Engineer: A methionine on a loop stands out in a site otherwise built from helix and strand. The target is a bacterial FeS cluster biogenesis domain-containing protein: MITLTDAAATYIRALLTKKGDHAEFRLSLKKTGCSGYSYAPNVIAQLNDNDICVETDKGLKIYLDSRYTDYLKGLVIDYRDENTMGLKQKRLVFINPNEESRCGCGESFNIEK

Our first template, the design each step is compared with until a better one replaces it, is a 79-residue minibinder: SSSDKYEYFEEKLEEMLRRFEKVSPEAARQVEAFLRYFRKVMERADDDSADFYLDELQDQFRELRKSIMRIVERKRLRG

Folding the sequences together gives this model.
Amino acid sequence: MITLTDAAATYIRALLTKKGDHAEFRLSLKKTGCSGYSYAPNVIAQLNDNDICVETDKGLKIYLDSRYTDYLKGLVIDYRDENTMGLKQKRLVFINPNEESRCGCGESFNIEK
Amino acid sequence: SSSDKYEYFEEKLEEMLRRFEKVSPEAARQVEAFLRYFRKVMERADDDSADFYLDELQDQFRELRKSIMRIVERKRLRG
């Protein structure tokens, strides 16, 4: 189960509406230069055959990269202000209650494999 | 394409930086900080997530621009 705050759900719905009738929200992980992973959100127009569809608590569907489904299930997604490089910017934030370590840059995390 | 959107948005930010350097150092610093942030975000984005981040960055800049314009307007009114 993926949990969305009201703010996250509102933002994602608006994003999908802007992109068109066939737009779906996809979430994967990307290997970073910090020898870790970061969240890789995307809006796709064509579903990937191996993606896993998950219903959220807000009635939105999220498509997960099957390679990372166990880690990505259980996320909380919010949309809020974050301070970055002296700027306060609203962004999607991905919160894993079971996350155990982060790279010193704060944008990456380690996955036990 | 995401590459075209990236280049267009970057060019607009660079143009804005050049303009504000002549009007308000405070406003110029805000644009420069955002330009650095923009480049760092896009450097880390892969092809699959580039469109998402560009959309998010555009929304973020829209809000920042309001703050920048208030800075510029304050300086004009103070003379």
């Amino acid at each position: 189960m993926i949990t969305l705050t009201d703010a996250a759900a509102t933002y994602i719905r608006a994003l999908l509406t802007k992109k068109g009738d066939h737009a779906e929200f996809r979430l994967s992980l990307k290997k970073t230069g910090c020898s870790g992973y970061s969240y890789a959100p995307n809006v796709i127009a064509q579903l990937n055959d191996n993606d896993i569809c998950v219903e959220t608590d807000k009635g939105l569907k999220i498509y997960l990269d099957s390679r990372y489904t166990d880690y990505l299930k259980g996320l909380v997604i919010d949309y809020r202000d974050e301070n970055t490089m002296g700027l306060k910017q609203k962004r999607l934030v991905f919160i894993n209650p079971n996350e155990e370590s982060r790279c010193g840059c704060g944008e990456s995390f380690n996955i036990e494999k | 394409s995401s590459s075209d959107k990236y280049e267009y948005f970057e060019e607009k930010l660079e143009e804005m930086l050049r303009r504000f350097e002549k009007v308000s150092p405070e406003a110029a610093r805000q644009v420069e900080a955002f330009l650095r942030y923009f480049r760092k975000v896009m450097e880390r984005a892969d092809d699959d997530s580039a469109d998402f981040y560009l959309d998010e960055l555009q929304d973020q800049f829209r809000e920042l621009r309001k703050s920048i314009m208030r800075i510029v307007e304050r300086k004009r009114l103070r003379g």

Analyst: Every structure and binding outcome here is computed, not measured.

Engineer: Binder Phe52, on helix 3, nestles among target Leu15, Phe25, Pro41 and Leu92. Does F52L help or hurt?

Analyst: It is predicted to hurt badly. No reliable bound arrangement emerges; leucine probably cannot fill that hydrophobic patch as the ring does.

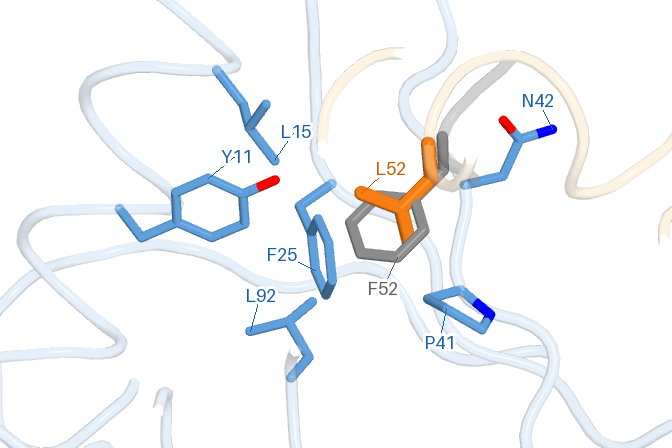
F52L near target Leu15, Phe25, Pro41 and Leu92, with the old side chain gray, the new orange and target residues blue. In every panel, a dashed line is a polar contact in that particular model; only those that persist from model to model count as bonds in the text.

Engineer: Binder Arg36, on helix 2, rests against target Met85. What's the outcome of R36K?

Analyst: No meaningful predicted shift. Lysine only grazes Met85, suggesting this contact matters little.

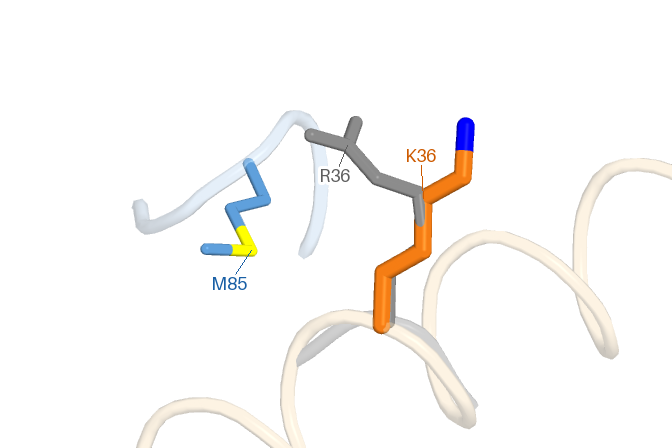
R36K beside target Met85.

Engineer: Binder Tyr53 touches target Pro41 and hydrogen-bonds to Tyr39's backbone. Binder Glu56 lies against target Arg91 and bonds to Leu92's backbone. Does Y53M with E56D improve binding, or is it a liability?

Analyst: A large predicted liability, leaving the binder's placement uncertain. The lost ring or the shorter acid could be responsible.

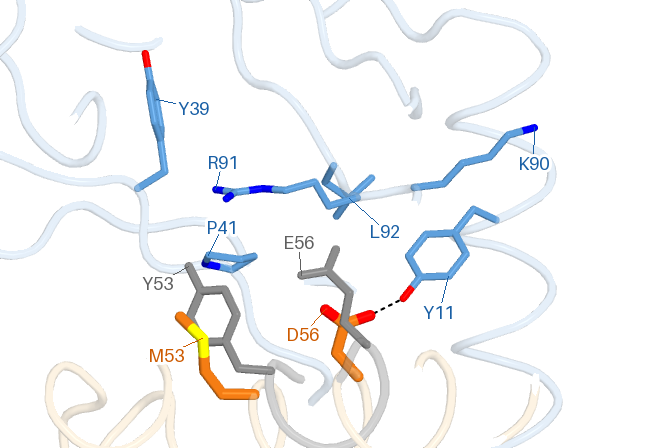
Y53M and E56D near target Tyr39, Pro41, Arg91 and Leu92.

Engineer: Binder Leu64, on helix 3, just brushes target Gln89. Does L64I at least match the template?

Analyst: No, it is predicted to fall short, with no dependable docking. So faint a contact doesn't explain that, though beta-branched isoleucine may suit the helix less.

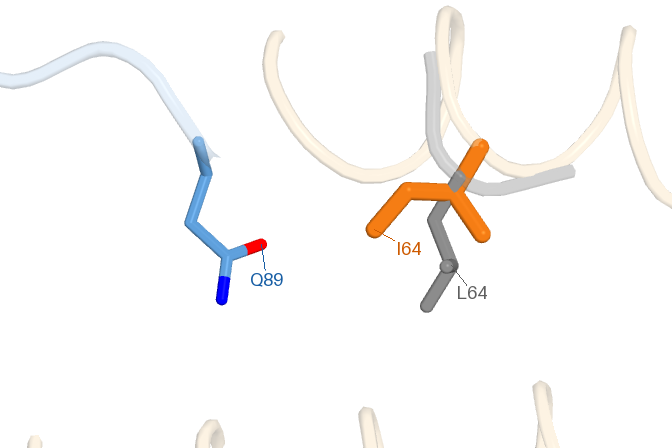
L64I beside target Gln89.

Engineer: Binder Asp46, in a loop, leans on target Lys30. Is D46Q a gain, a loss or neutral?

Analyst: Neutral, as modelled. Glutamine keeps that contact. Binder Ser49 gains a hydrogen bond and Asp59 a salt bridge, while Arg44 loses its bond to target Lys30, so the changes may cancel.

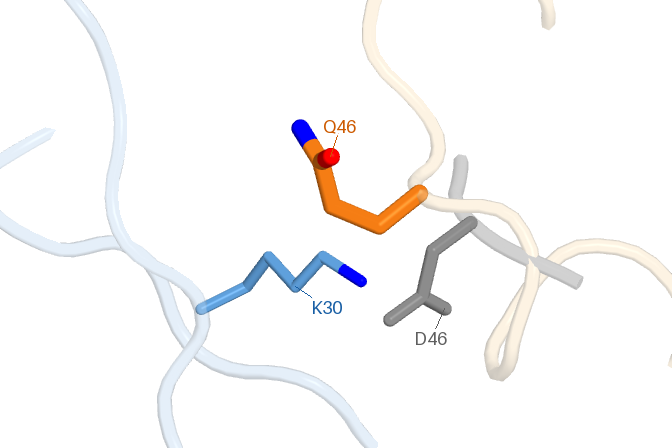
D46Q beside target Lys30.

Engineer: Binder Lys5, on helix 1, sits near the like-charged target Lys19, and binder Glu56 engages target Arg91 and Leu92. Would K5R with E56R outcompete the template?

Analyst: Plausibly not; the predictions are evenly matched. Binder Arg5 has no stable contact, and Arg56 only skims target Tyr11 and Arg91. New contacts from binder Arg44 and Phe52 may compensate.

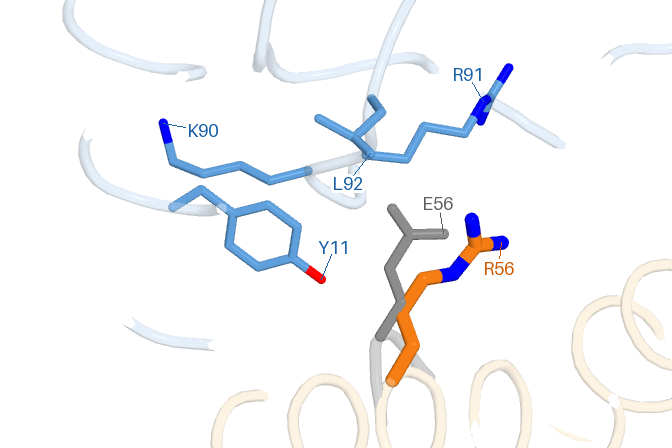
E56R near target Tyr11, Arg91 and Leu92.

Engineer: Back to binder Asp46, against target Lys30. Does D46A help or hurt?

Analyst: It helps in the prediction and enters the template. Alanine still touches Lys30, and binder Ser49 bonds to target Pro41's backbone. Glutamine gave that bond too, but alanine also preserves binder Arg44's backbone bond to Lys30, so a small residue may fit this loop better.

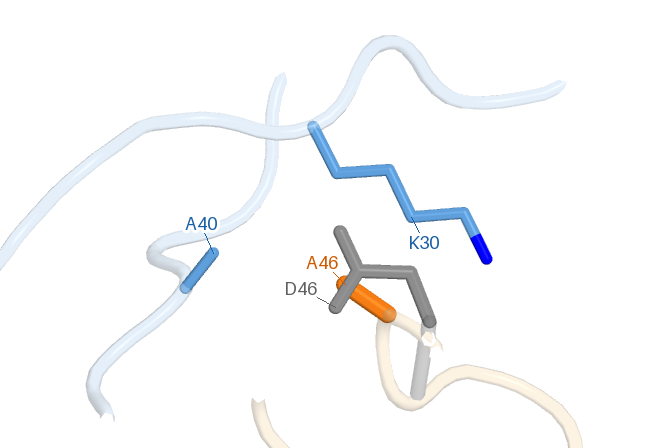
D46A near target Lys30 and Ala40.

Engineer: Binder Asp48 makes a backbone hydrogen bond with target Asn42, and binder Tyr53 covers target Pro41. What comes of D48F with Y53Q?

Analyst: A steep reduction in predicted binding, with no trustworthy complex. Both steps replacing Tyr53 fare badly, hinting that its ring matters, but neither isolates it.

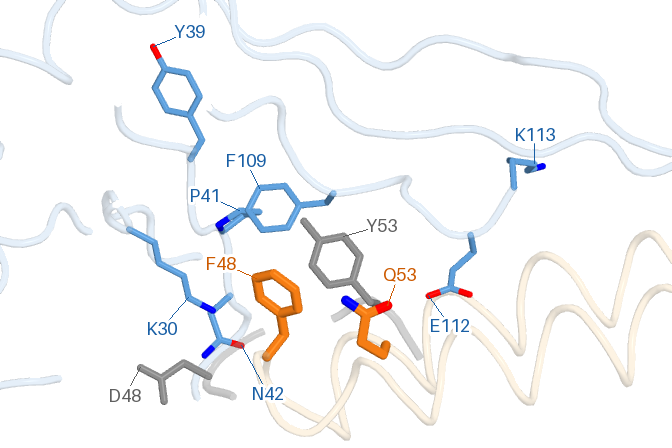
D48F and Y53Q near target Tyr39, Pro41 and Asn42.

Engineer: Binder Lys40, on helix 2, hardly reaches target Met85, while binder Asp48 bonds to target Asn42. Is K40V with D48E an improvement or a liability?

Analyst: It improves predicted binding, and both substitutions join the template. Valine settles against Met85. Glutamate keeps the backbone bond, touches target Ala40 and forms a salt bridge with target Arg26; binder Asp55 also pairs with target Lys18. Hydrophobic contact, the acid's longer reach, or both may be responsible.

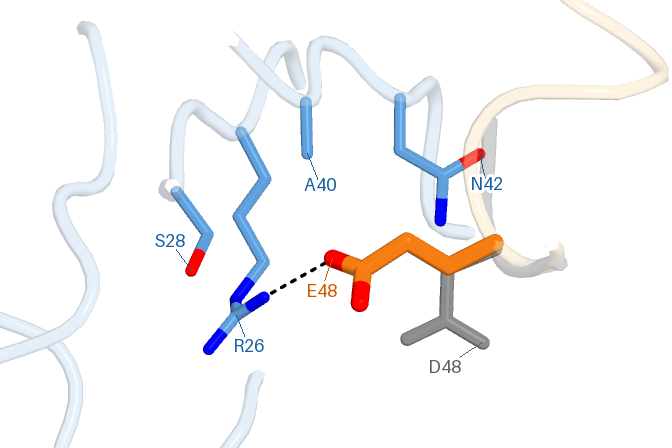
D48E near target Arg26, Ala40 and Asn42.

Engineer: Binder Phe52 fills the hydrophobic patch, and Leu64 grazes target Gln89. Is F52V with L64E at least as good as the template?

Analyst: No, it is computed to fall far short, and no convincing placement appears. Given F52L, the still smaller valine is the likely cause, though L64E may contribute.

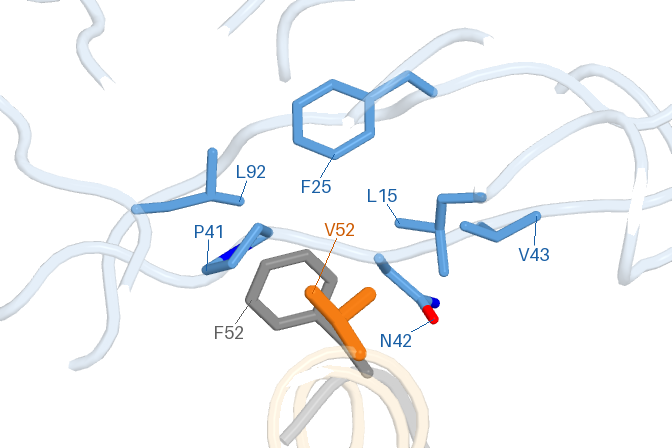
F52V near target Leu15, Phe25, Pro41 and Leu92.

Engineer: Binder Ala33 meets target Leu87. Binder Gln60, on helix 3, touches target Gln89 and bonds to Lys90's backbone. Is A33L with Q60N a gain, a loss or neutral?

Analyst: Neutral, by prediction. Leucine stays on Leu87, and asparagine keeps glutamine's contacts while also resting against Lys90. The interface apparently changes little.

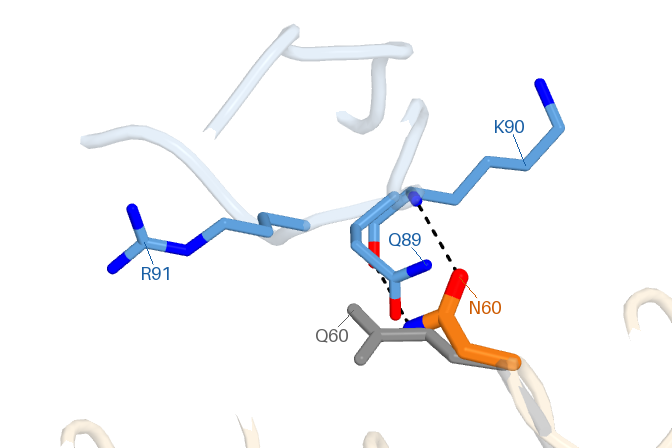
Q60N near target Gln89, Lys90 and Arg91.

Engineer: Binder Asp51 has no lasting target contact, whereas Gln60 bonds to target Lys90. Would D51I with Q60W outcompete the template?

Analyst: No, it is expected to lose heavily, and its docking is unresolved. Bulky tryptophan may not fit where the amide meets the target's strand, but D51I could share the blame.

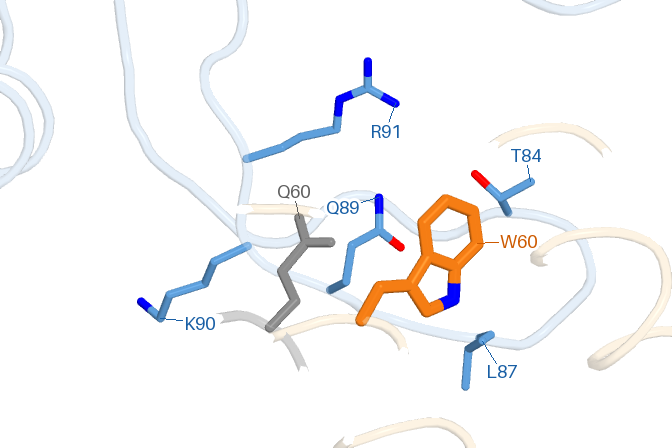
Q60W near target Leu87, Gln89 and Lys90.

Engineer: Does Q60N alone help or hurt, shortening the amide that meets target Gln89 and Lys90?

Analyst: It is predicted to hurt greatly. Asparagine retains both contacts, but binder Tyr37 loses touch with target Met85 and Leu87. The shorter side chain may shift how the helices sit.

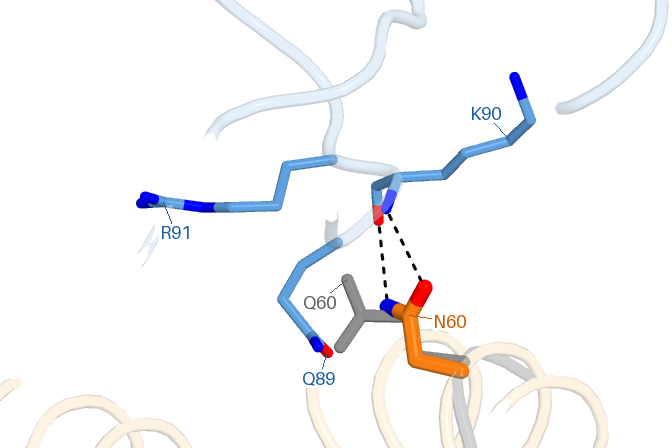
Q60N beside target Gln89, Lys90 and Arg91.

Engineer: Binder Val41, on helix 2, has no consistent target contact, and Gln60 still meets target Gln89 and Lys90. What's the outcome of V41T with Q60N?

Analyst: No meaningful shift in computed binding. Threonine finds no steady partner, and asparagine keeps the amide's contacts. Binder Tyr37 leaves target Met85 but hydrogen-bonds to target Arg91, perhaps an even trade.

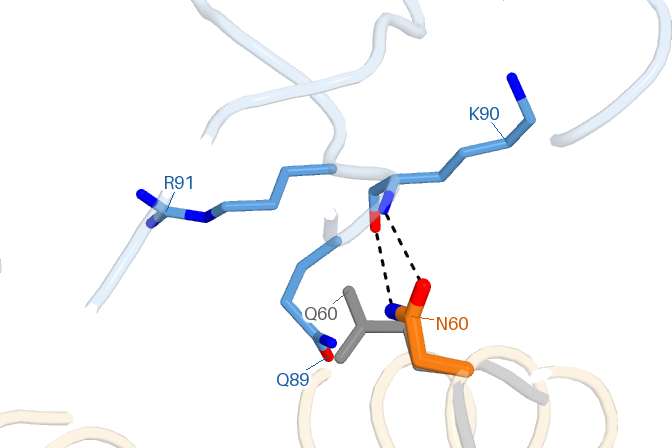
Q60N with target Gln89, Lys90 and Arg91.

Engineer: Binder Ser49 touches target Ala40 and Pro41, bonding to the latter's backbone, and binder Leu64 skims target Gln89. Does S49T with L64E improve binding, or is it a liability?

Analyst: A severe liability, as modelled. Glutamate hydrogen-bonds to Gln89, but threonine loses Pro41, binder Glu48 loses its salt bridge, and helix 2 gives up contacts with target Met85 and Leu87. The added methyl may crowd a tight spot, or the binder's fold may need Leu64.

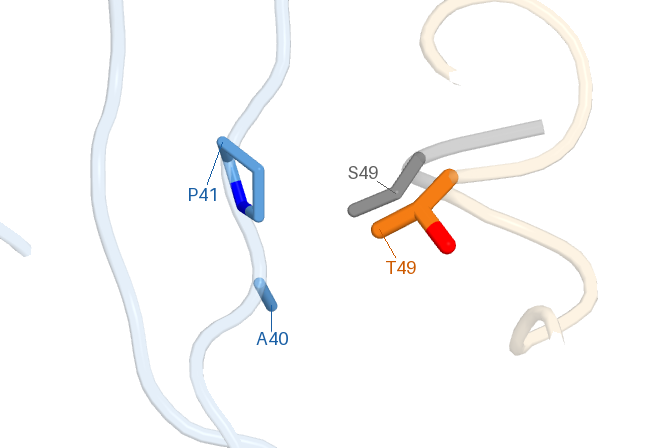
S49T beside target Ala40 and Pro41.

Engineer: Binder Lys5 lies near target Lys19, and binder Gln60 against target Gln89 and Lys90. Does K5R with Q60N clear the template's bar?

Analyst: Yes, it is predicted to surpass it, and becomes the template. Both positions keep their neighbours. Binder Glu56 gains a salt bridge to target Arg91, while binder Tyr37 and Asp55 lose target Met85 and Lys18 respectively. Since Q60N alone fares badly, Arg5 seems to matter in this pairing, though its own contacts don't explain why.

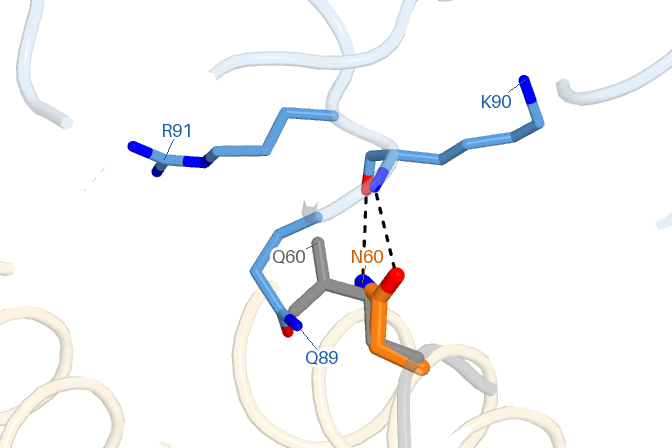
Q60N alongside target Gln89, Lys90 and Arg91.

Engineer: Binder Arg65, on helix 3, makes no sustained target contact. Is R65K a gain, a loss or neutral?

Analyst: Neutral in the prediction, so Arg65 stays. Lysine doesn't engage the target either and keeps the charge, which probably explains it.

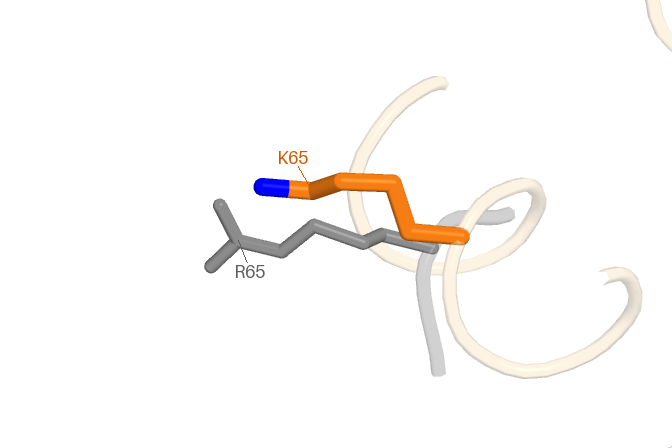
R65K, with no target residue close enough to draw.

Engineer: Which design is best overall?

Analyst: The one carrying K5R, K40V, D46A, D48E and Q60N, with a confidently modelled interface and far better predicted binding than the start: SSSDRYEYFEEKLEEMLRRFEKVSPEAARQVEAFLRYFRVVMERAADESADFYLDELQDNFRELRKSIMRIVERKRLRG

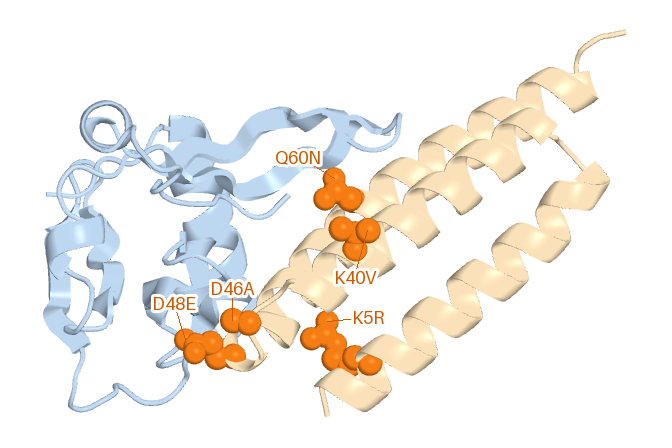
The final complex, target pale blue and binder pale orange, with the substituted side chains as orange spheres.

Engineer: What does this target want from a binder?

Analyst: The predictions favor an aromatic ring at binder position 52, filling the patch of target Leu15, Phe25, Pro41 and Leu92. Less directly, they support binder Tyr53 and a small Ser49 against target Pro41. They prefer alanine at 46 beside target Lys30 and, as a pair, binder Val40 on target Met85 with binder Glu48 reaching target Arg26.

Binder Phe34 and Tyr37 cover target Leu87 and Gln89, though neither is varied. Binder Asp55 and Glu56 complement target Lys19 and Arg91, but the charge at 56 appears negotiable. Position 60 suits an amide that bonds to target Lys90's backbone, with asparagine coming out ahead only alongside K5R.

The predictions argue against shrinking Phe52, replacing Leu64 or using Q60N alone. On weaker evidence from paired substitutions, they also disfavor removing Tyr53's ring or adding bulk at 49 or 60.